The surface covered by the binder lay mainly on the helices of the ATP-cone domain of NrdR, a transcriptional repressor from Thermosipho melanesiensis, where hydrophobic side chains sat among charged ones. The binder was a 119-residue nanobody. All structures and binding effects described here were computed, and none was measured.

Target sequence: VFVVKKDGKREKFDRAKILNGVMKACEKTNVTLEEIEKLVDDVVNDVQKSGNLEILTLEIGKLVMEKLKKLNGVAYVRFASVYKDFREIDQ

Starting nanobody: QVQLQESGGGLVQAGGSLRLSCAASGITIRNNVLAWYRQTPGKQRERIAIIGDGGNAFYVDSVKGRFTISRDDAKNTMYLQMNSLIPEDTAVYYCNLLGLYRSSDEEFWGRGTQVTVSS

Co-folded model of the target and the binder:
């Protein structure tokens, strides 16, 4: 699966990028490693189940935010800031 | 060419401390998420701690508050400080890098370092 950025640039889907962003959002919260890994795995599964060969960066960010909102409100707000940077050139 | 070398294990009494090291070669740890794992006989390898490129760390409940993962990107080395050890911590400990080279990460396991905690 490839990730398509707003400028049309493509890069291979990278679980580590998603993991790192989620970890930053969850800093100094009570979120555990188990919860972070489950969230990231759920995002990866959603991307793979779509069957699409390509997915927009914005769609990945939305999946992450939807799951973070259910997990931890502070992490959700923090990810919105990182999500803005994740969309950097778009804005 | 990627090699991971764990060290610092040994025999220690319950309540004791150990510091594990993991030296990487053939790949930089910089900009990677780093992890420590442990494995007991008959069980799958368990990821117990991770640390991001900015130094933020997360732990499984069973080690939280007792173990501290850290990294030194200049030395291409990561560490696991293990305090208040209990017999249930007895395992072979492994390090790895997450996500950058998915197939390579799965193939690049070191020999591990044995930690044995006696009561």
């Amino acid at each position: 699966v490839f990730v398509v950025k707003k400028d049309g640039k493509r890069e291979k889907f990278d679980r580590a990028k998603i993991l790192n962003g989620v970890m930053k959002a969850c800093e100094k919260t009570n979120v555990t490693l188990e919860e972070i890994e489950k969230l990231v795995d759920d995002v990866v599964n959603d991307v793979q189940k779509s069957g699409n060969l390509e997915i927009l960066t914005l769609e990945i960010g939305k999946l992450v935010m939807e799951k973070l909102k259910k997990l931890n409100g502070v992490a959700y707000v923090r990810f919105a800031s990182v999500y803005k940077d994740f969309r950097e050139i778009d804005q | 060419q990627v090699q991971l070398q764990e060290s610092g294990g040994g025999l220690v009494q319950a309540g004791g401390s150990l510091r594990l090291s993991c030296a990487a070669s053939g790949i930089t740890i910089r900009n990677n998420v780093l992890a420590w794992y442990r494995q007991t006989p008959g069980k799958q390898r368990e990821r117990i701690a991770i640390i991001g490129d900015g130094g933020n760390a997360f732990y499984v409940d069973s080690v939280k508050g007792r173990f501290t993962i850290s990294r030194d990107d200049a030395k291409n080395t990561m560490y696991l400080q293990m305090n208040s050890l209990i017999p249930e911590d007895t395992a072979v400990y492994y390090c790895n890098l997450l996500g950058l080279y998915r197939s390579s990460d799965e193939e690049f396991w070191g020999r591990g370092t044995q930690v044995t905690v006696s009561s």

Numbering ran sequentially along each chain rather than following an antibody scheme. Each trial made one substitution in the nanobody and was compared with the parent sequence, the best design up to that point.

## Trial 1: Asp53Gly

The Asp53Gly variant showed reduced predicted binding. Asp53, in CDR2, had only grazed target Asn20 and Lys24, yet with glycine the complex could not be modelled reliably. Added loop flexibility or a lost attraction to Lys24 may have contributed.

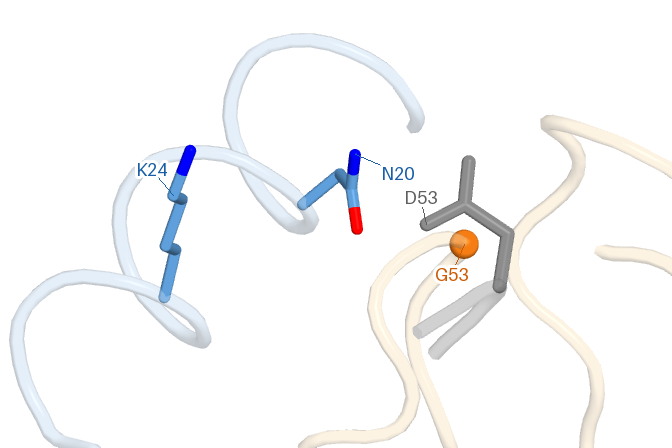
Asp53Gly beside target Asn20 and Lys24, with the old side chain in gray, the new in orange and target residues in blue. Dashes in these pictures mark polar contacts in a single prediction; some don't hold up in repeat predictions, and the text doesn't count them.

## Trial 2: Gly52Leu

Predicted affinity for the Gly52Leu variant went down. This CDR2 glycine had lain at the fringe of target Asn20 and Met23, and leucine left the binding mode uncertain, perhaps for lack of room.

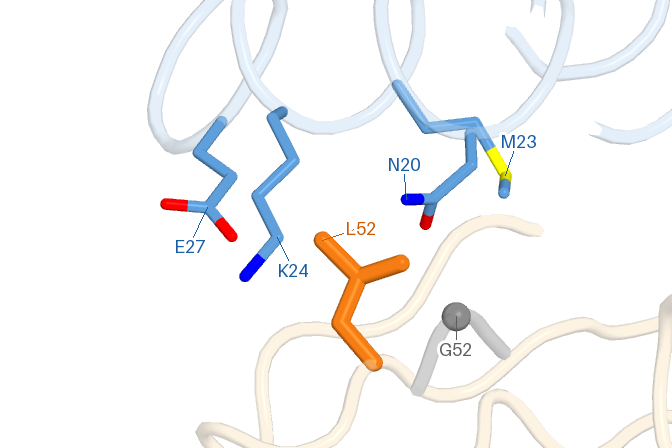
Gly52Leu with target Asn20, Met23, Lys24 and Glu27.

## Trial 3: Phe58Ile

The Phe58Ile variant was predicted to bind less tightly than the parent sequence. In CDR2, Phe58 had rested against a hydrophobic patch formed by target Met23, Cys26, Leu33 and Ile36. Isoleucine gave no dependable complex, suggesting that a smaller, branched side chain could not replace the flat ring.

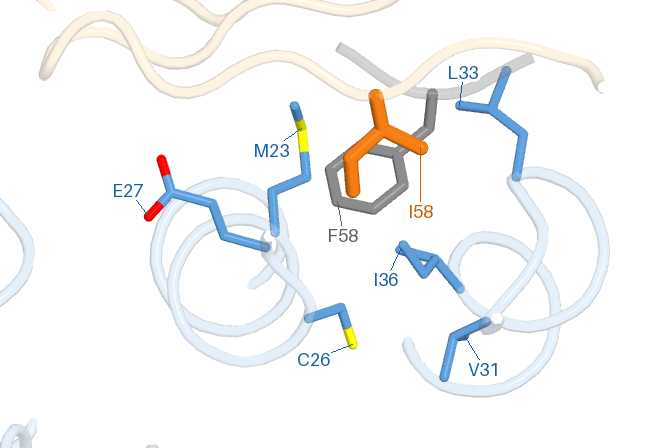
Phe58Ile with target Met23, Cys26, Leu33 and Ile36.

## Trial 4: Gly55Asn

The Gly55Asn variant showed improved predicted binding and became the parent sequence. Neither residue at this CDR2 position made a lasting target contact. Elsewhere, binder Lys64 gained a hydrogen bond to the backbone of target Asn30, while binder Val33 lost contact with target Asn20. The benefit was presumably indirect, perhaps through loop shape.

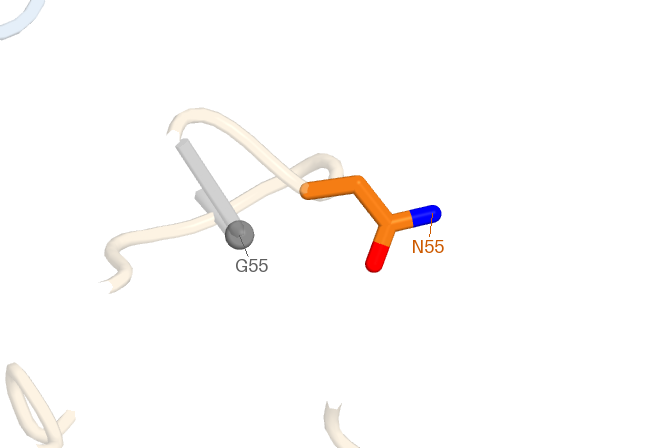
Gly55Asn, with no target residue near enough to be drawn.

## Trial 5: Ile50Met

Predicted affinity for the Ile50Met variant fell. Ile50, in CDR2, had lain against target Met23 and Leu33; methionine kept these and also reached Leu19 and Ile36, while binder Arg47 gained packing against target Glu37. The wider contacts did not explain the decline, although a flexible methionine may cost more to immobilize.

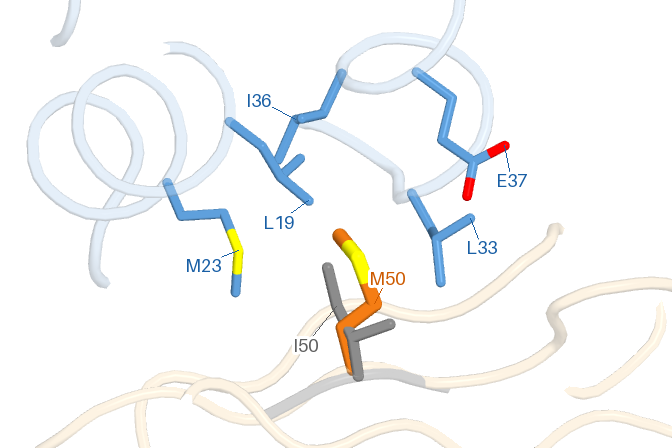
Ile50Met with target Leu19, Met23, Leu33, Ile36 and Glu37.

## Trial 6: Ile50Ala

The Ile50Ala variant was predicted to bind far less tightly than the parent sequence and could not be placed reliably. Alanine was probably too short to cover target Met23 and Leu33. Together with methionine, it suggested a need for both hydrophobic bulk and a particular shape.

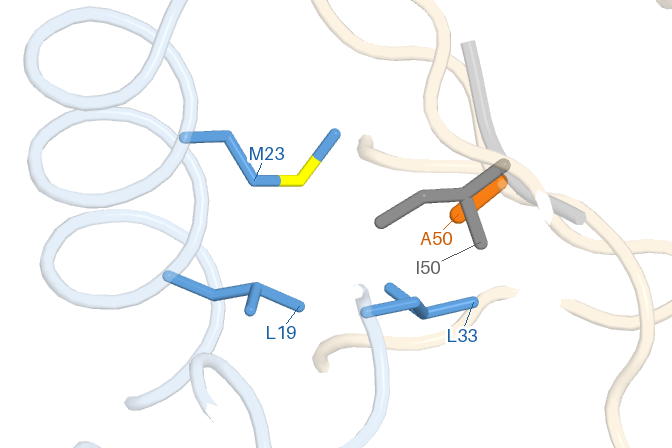
Ile50Ala with target Leu19, Met23 and Leu33.

## Trial 7: Asn56Pro

The Asn56Pro variant showed weaker predicted binding. Asn56, in CDR2, had hydrogen-bonded to the backbone of target Met23 and leaned on Glu27. Proline touched Met23, Lys24 and Glu27 but could not donate that bond. Binder Val33 and Asp53 gained contacts around target Asn20, whereas binder Tyr59 and Val60 lost theirs at target Leu33 and Glu34, suggesting that the nanobody had shifted.

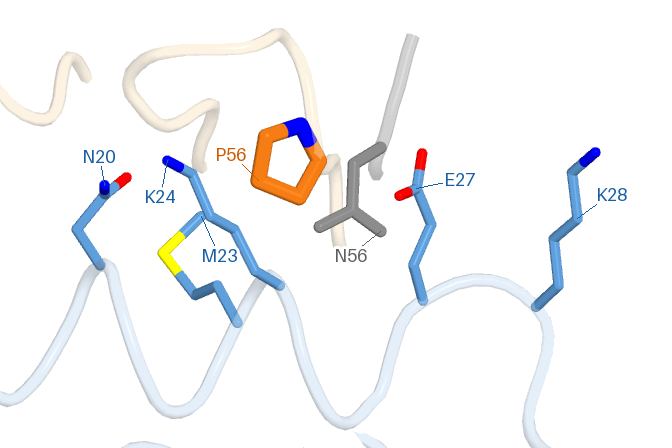
Asn56Pro with target Asn20, Met23, Lys24 and Glu27.

## Trial 8: Tyr59Thr

Predicted affinity for the Tyr59Thr variant decreased. Tyr59, in CDR2, had formed a backbone-to-backbone hydrogen bond with target Leu33, and threonine retained it, so the contacts left the loss unexplained.

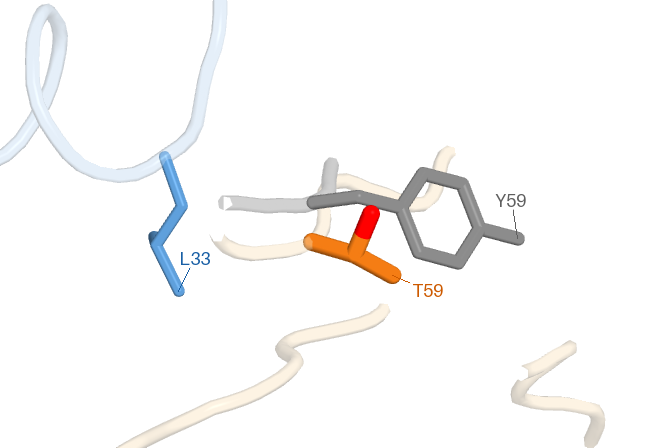
Tyr59Thr beside target Leu33.

## Trial 9: Phe58Tyr

The Phe58Tyr variant was expected to bind much less tightly than the parent sequence, and its position on the target was uncertain. Tyrosine added only a hydroxyl to the ring covering target Met23, Cys26, Leu33 and Ile36. That patch probably offered the polar group neither space nor a partner.

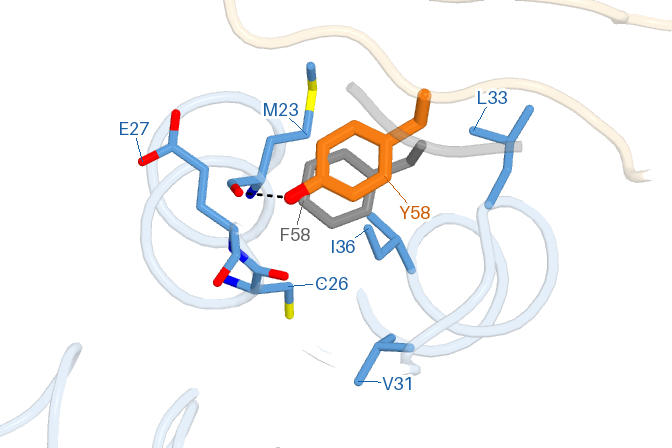
Phe58Tyr with target Met23, Cys26, Leu33 and Ile36.

## Trial 10: Tyr59Ile

The Tyr59Ile variant showed greatly reduced predicted binding. No reliable complex emerged in which to assess the backbone bond to target Leu33. Isoleucine and threonine are both β-branched and nonaromatic, so the tyrosine ring may have helped to support this stretch of the nanobody.

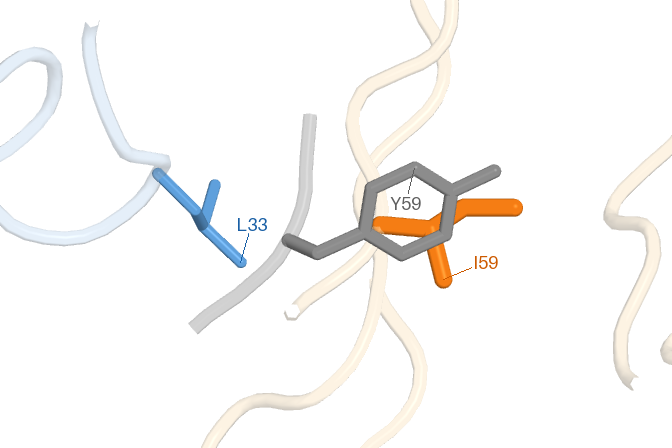
Tyr59Ile beside target Leu33.

## Trial 11: Asn56Asp

Predicted affinity for the Asn56Asp variant dropped sharply, with no well-defined binding mode. Aspartate resembles asparagine in shape but lacks its amide donor. It probably forfeited the bond to the backbone of target Met23 while bringing negative charge close to target Glu27.

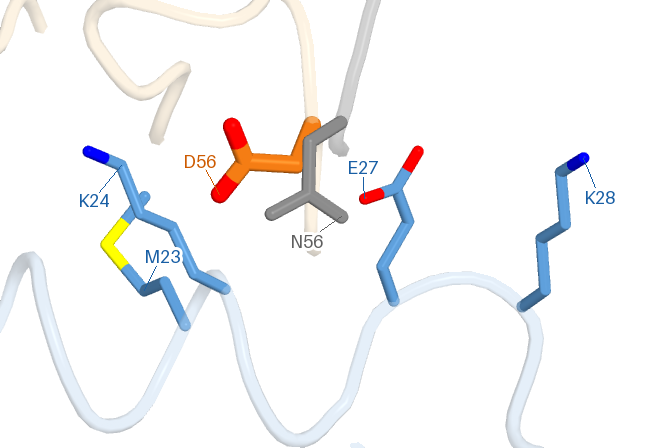
Asn56Asp with target Met23, Lys24, Glu27 and Lys28.

## Trial 12: Gly99Arg

The Gly99Arg variant was predicted to bind more tightly than the parent sequence and replaced it. Neither glycine nor arginine at this CDR3 position engaged the target consistently. However, binder Val33, Ile50 and Leu98 gained contacts with target Asn20, Leu19 and Ala16, respectively. Replacing glycine may have steadied the loop and altered how the nanobody sat.

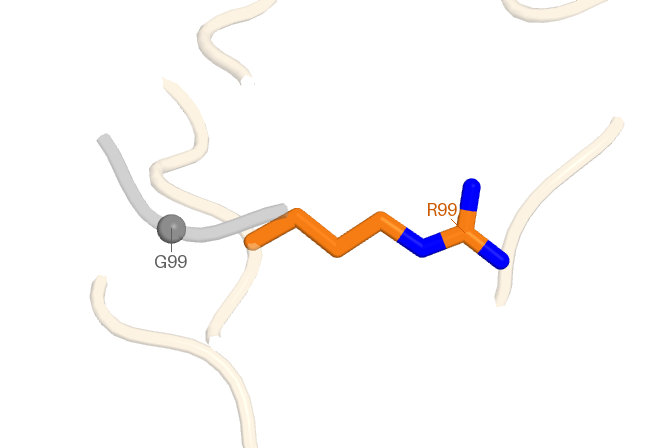
Gly99Arg, with no target residue within drawing range.

## Trial 13: Phe58His

The Phe58His variant showed a large loss of predicted binding, and the modelled complex was unreliable. Histidine kept a flat ring, but a smaller and more polar one, presumably ill suited to the hydrophobic patch around target Met23 and Leu33.

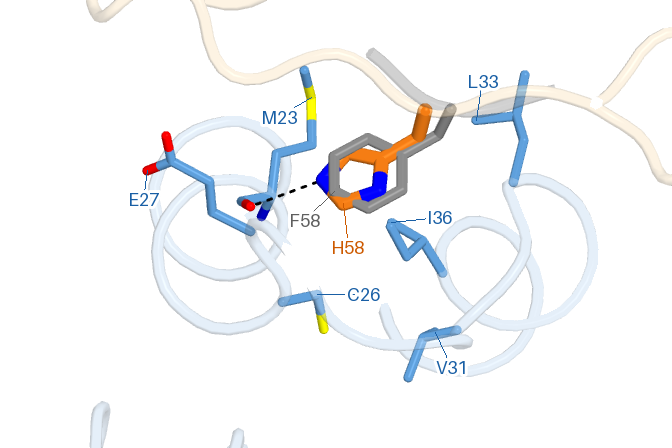
Phe58His with target Met23, Cys26, Leu33 and Ile36.

## Trial 14: Phe58Val

Predicted affinity for the Phe58Val variant fell steeply, again without a dependable placement. Valine was hydrophobic but probably too small to span target Met23, Cys26, Leu33 and Ile36. The replacements at this position together pointed to a need for a large, nonpolar ring.

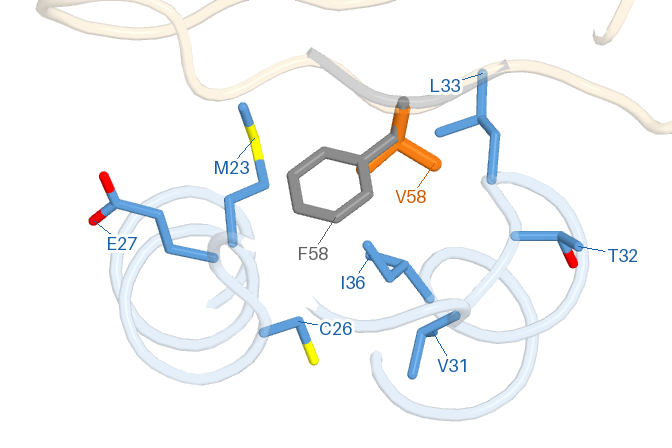
Phe58Val laid onto the earlier design's pose, with target Met23, Cys26, Leu33 and Ile36.

## Trial 15: Asn56Met

The Asn56Met variant was predicted to bind far less tightly than the parent sequence. Methionine lay against target Met23, Lys24 and Glu27 but lost the hydrogen bond to the Met23 backbone. Like proline and aspartate, it lacked a side-chain donor, which suggested that this bond mattered more than extra packing.

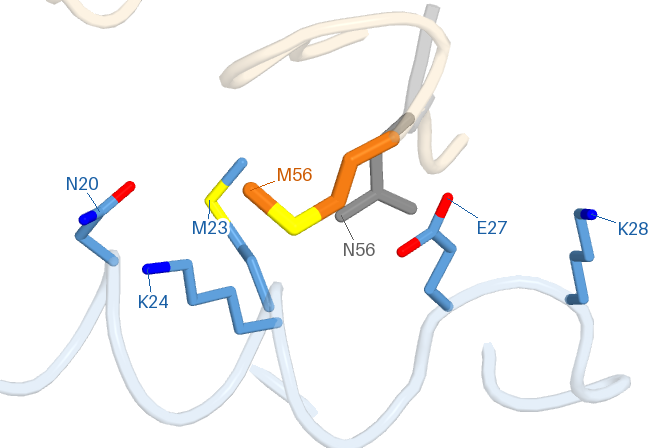
Asn56Met with target Asn20, Met23, Lys24 and Glu27.

## Trial 16: Asp105Ser

The Asp105Ser variant showed stronger predicted binding and was carried forward. Asp105, in CDR3, had placed its negative charge near target Asp14, whereas serine hydrogen-bonded to that residue through both side chain and backbone. Exchanging repulsion for hydrogen bonds probably outweighed the accompanying costs: binder Arg102 approached the like-charged target Lys9, and binder Val33 and Ile50 lost contact with target Asn20 and Leu19, respectively.

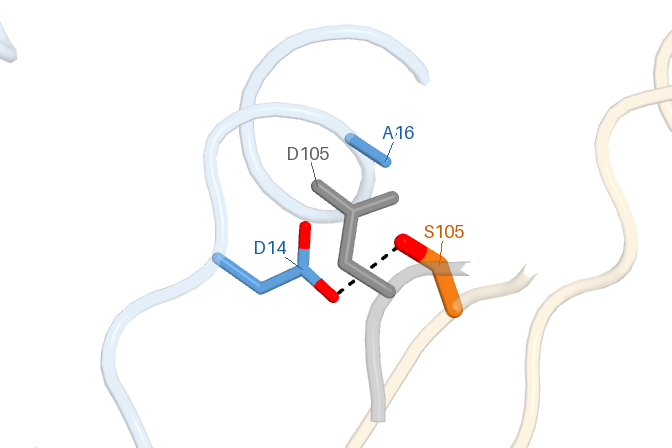
Asp105Ser with target Asp14 and Ala16.

## Trial 17: Tyr101Ser

Predicted affinity for the Tyr101Ser variant stayed about the same, and the parent sequence was retained. Both residues at this CDR3 position hydrogen-bonded to target Lys17 through their backbone, so the ring appeared to contribute little.

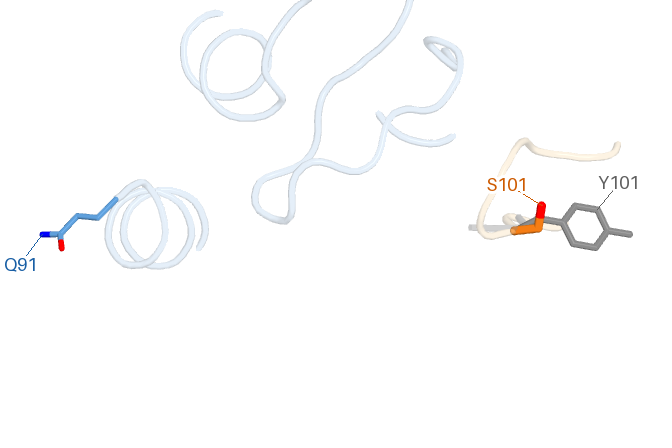
Tyr101Ser with target Gln91.

## Trial 18: Ser104Asn

The Ser104Asn variant was predicted to bind about as tightly as the parent sequence and was not adopted. Ser104, in CDR3, had brushed target Asp14 and Lys17, and asparagine made similarly faint contact with Lys12 and Asp14, consistent with a peripheral position.

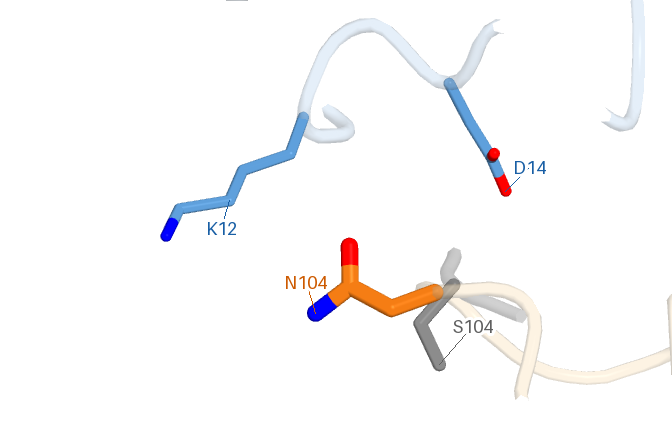
Ser104Asn with target Lys12 and Asp14.

## Trial 19: Ser104Arg

The Ser104Arg variant showed essentially unchanged predicted binding, leaving the parent sequence in place. Like serine, arginine only skimmed target Asp14 and Lys17. Despite its positive charge, it formed no steady salt bridge with Asp14.

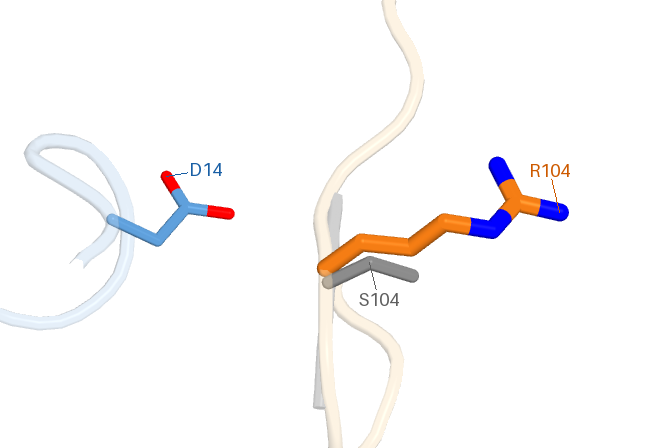
Ser104Arg beside target Asp14.

## The resulting interface

The best design was Gly55Asn/Gly99Arg/Asp105Ser, which had a confidently modelled interface and was predicted to bind far better than the starting nanobody.

Final nanobody: QVQLQESGGGLVQAGGSLRLSCAASGITIRNNVLAWYRQTPGKQRERIAIIGDGNNAFYVDSVKGRFTISRDDAKNTMYLQMNSLIPEDTAVYYCNLLRLYRSSSEEFWGRGTQVTVSS

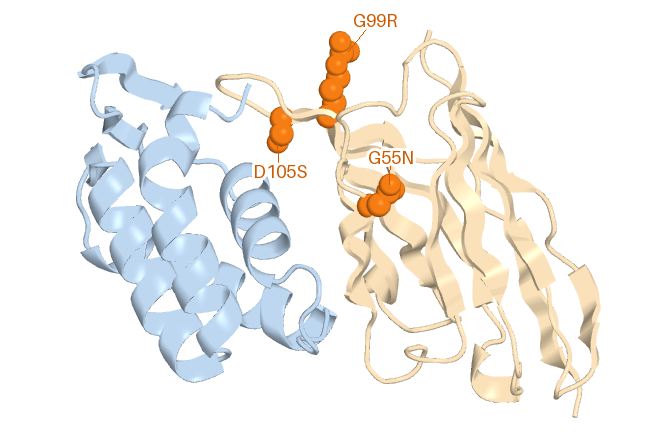
The whole final complex, with the target in pale blue, the binder in pale orange and the Gly55Asn/Gly99Arg/Asp105Ser side chains as orange spheres.

The predictions favored close-fitting hydrophobic side chains over the target patch of Met23, Cys26, Leu33 and Ile36: phenylalanine at binder position 58 and isoleucine at 50. At the edges of this patch, they favored asparagine at 56, donating to the target Met23 backbone, and tyrosine at 59, whose backbone paired with target Leu33. Binder Arg47 added a salt bridge to target Glu37, and binder Leu98 and Leu100 covered target Ala16, although these positions were not varied.

Near target Asp14, the predictions favored serine over aspartate at binder position 105. Asparagine at 55 and arginine at 99 were preferred to glycine, apparently for indirect reasons, while positions 101 and 104 tolerated the changes tried. The changes to avoid, on this computed evidence, were smaller or more polar residues at 58, a shorter or more flexible side chain at 50, loss of the donor at 56, β-branched residues at 59, bulk at 52 and glycine at 53.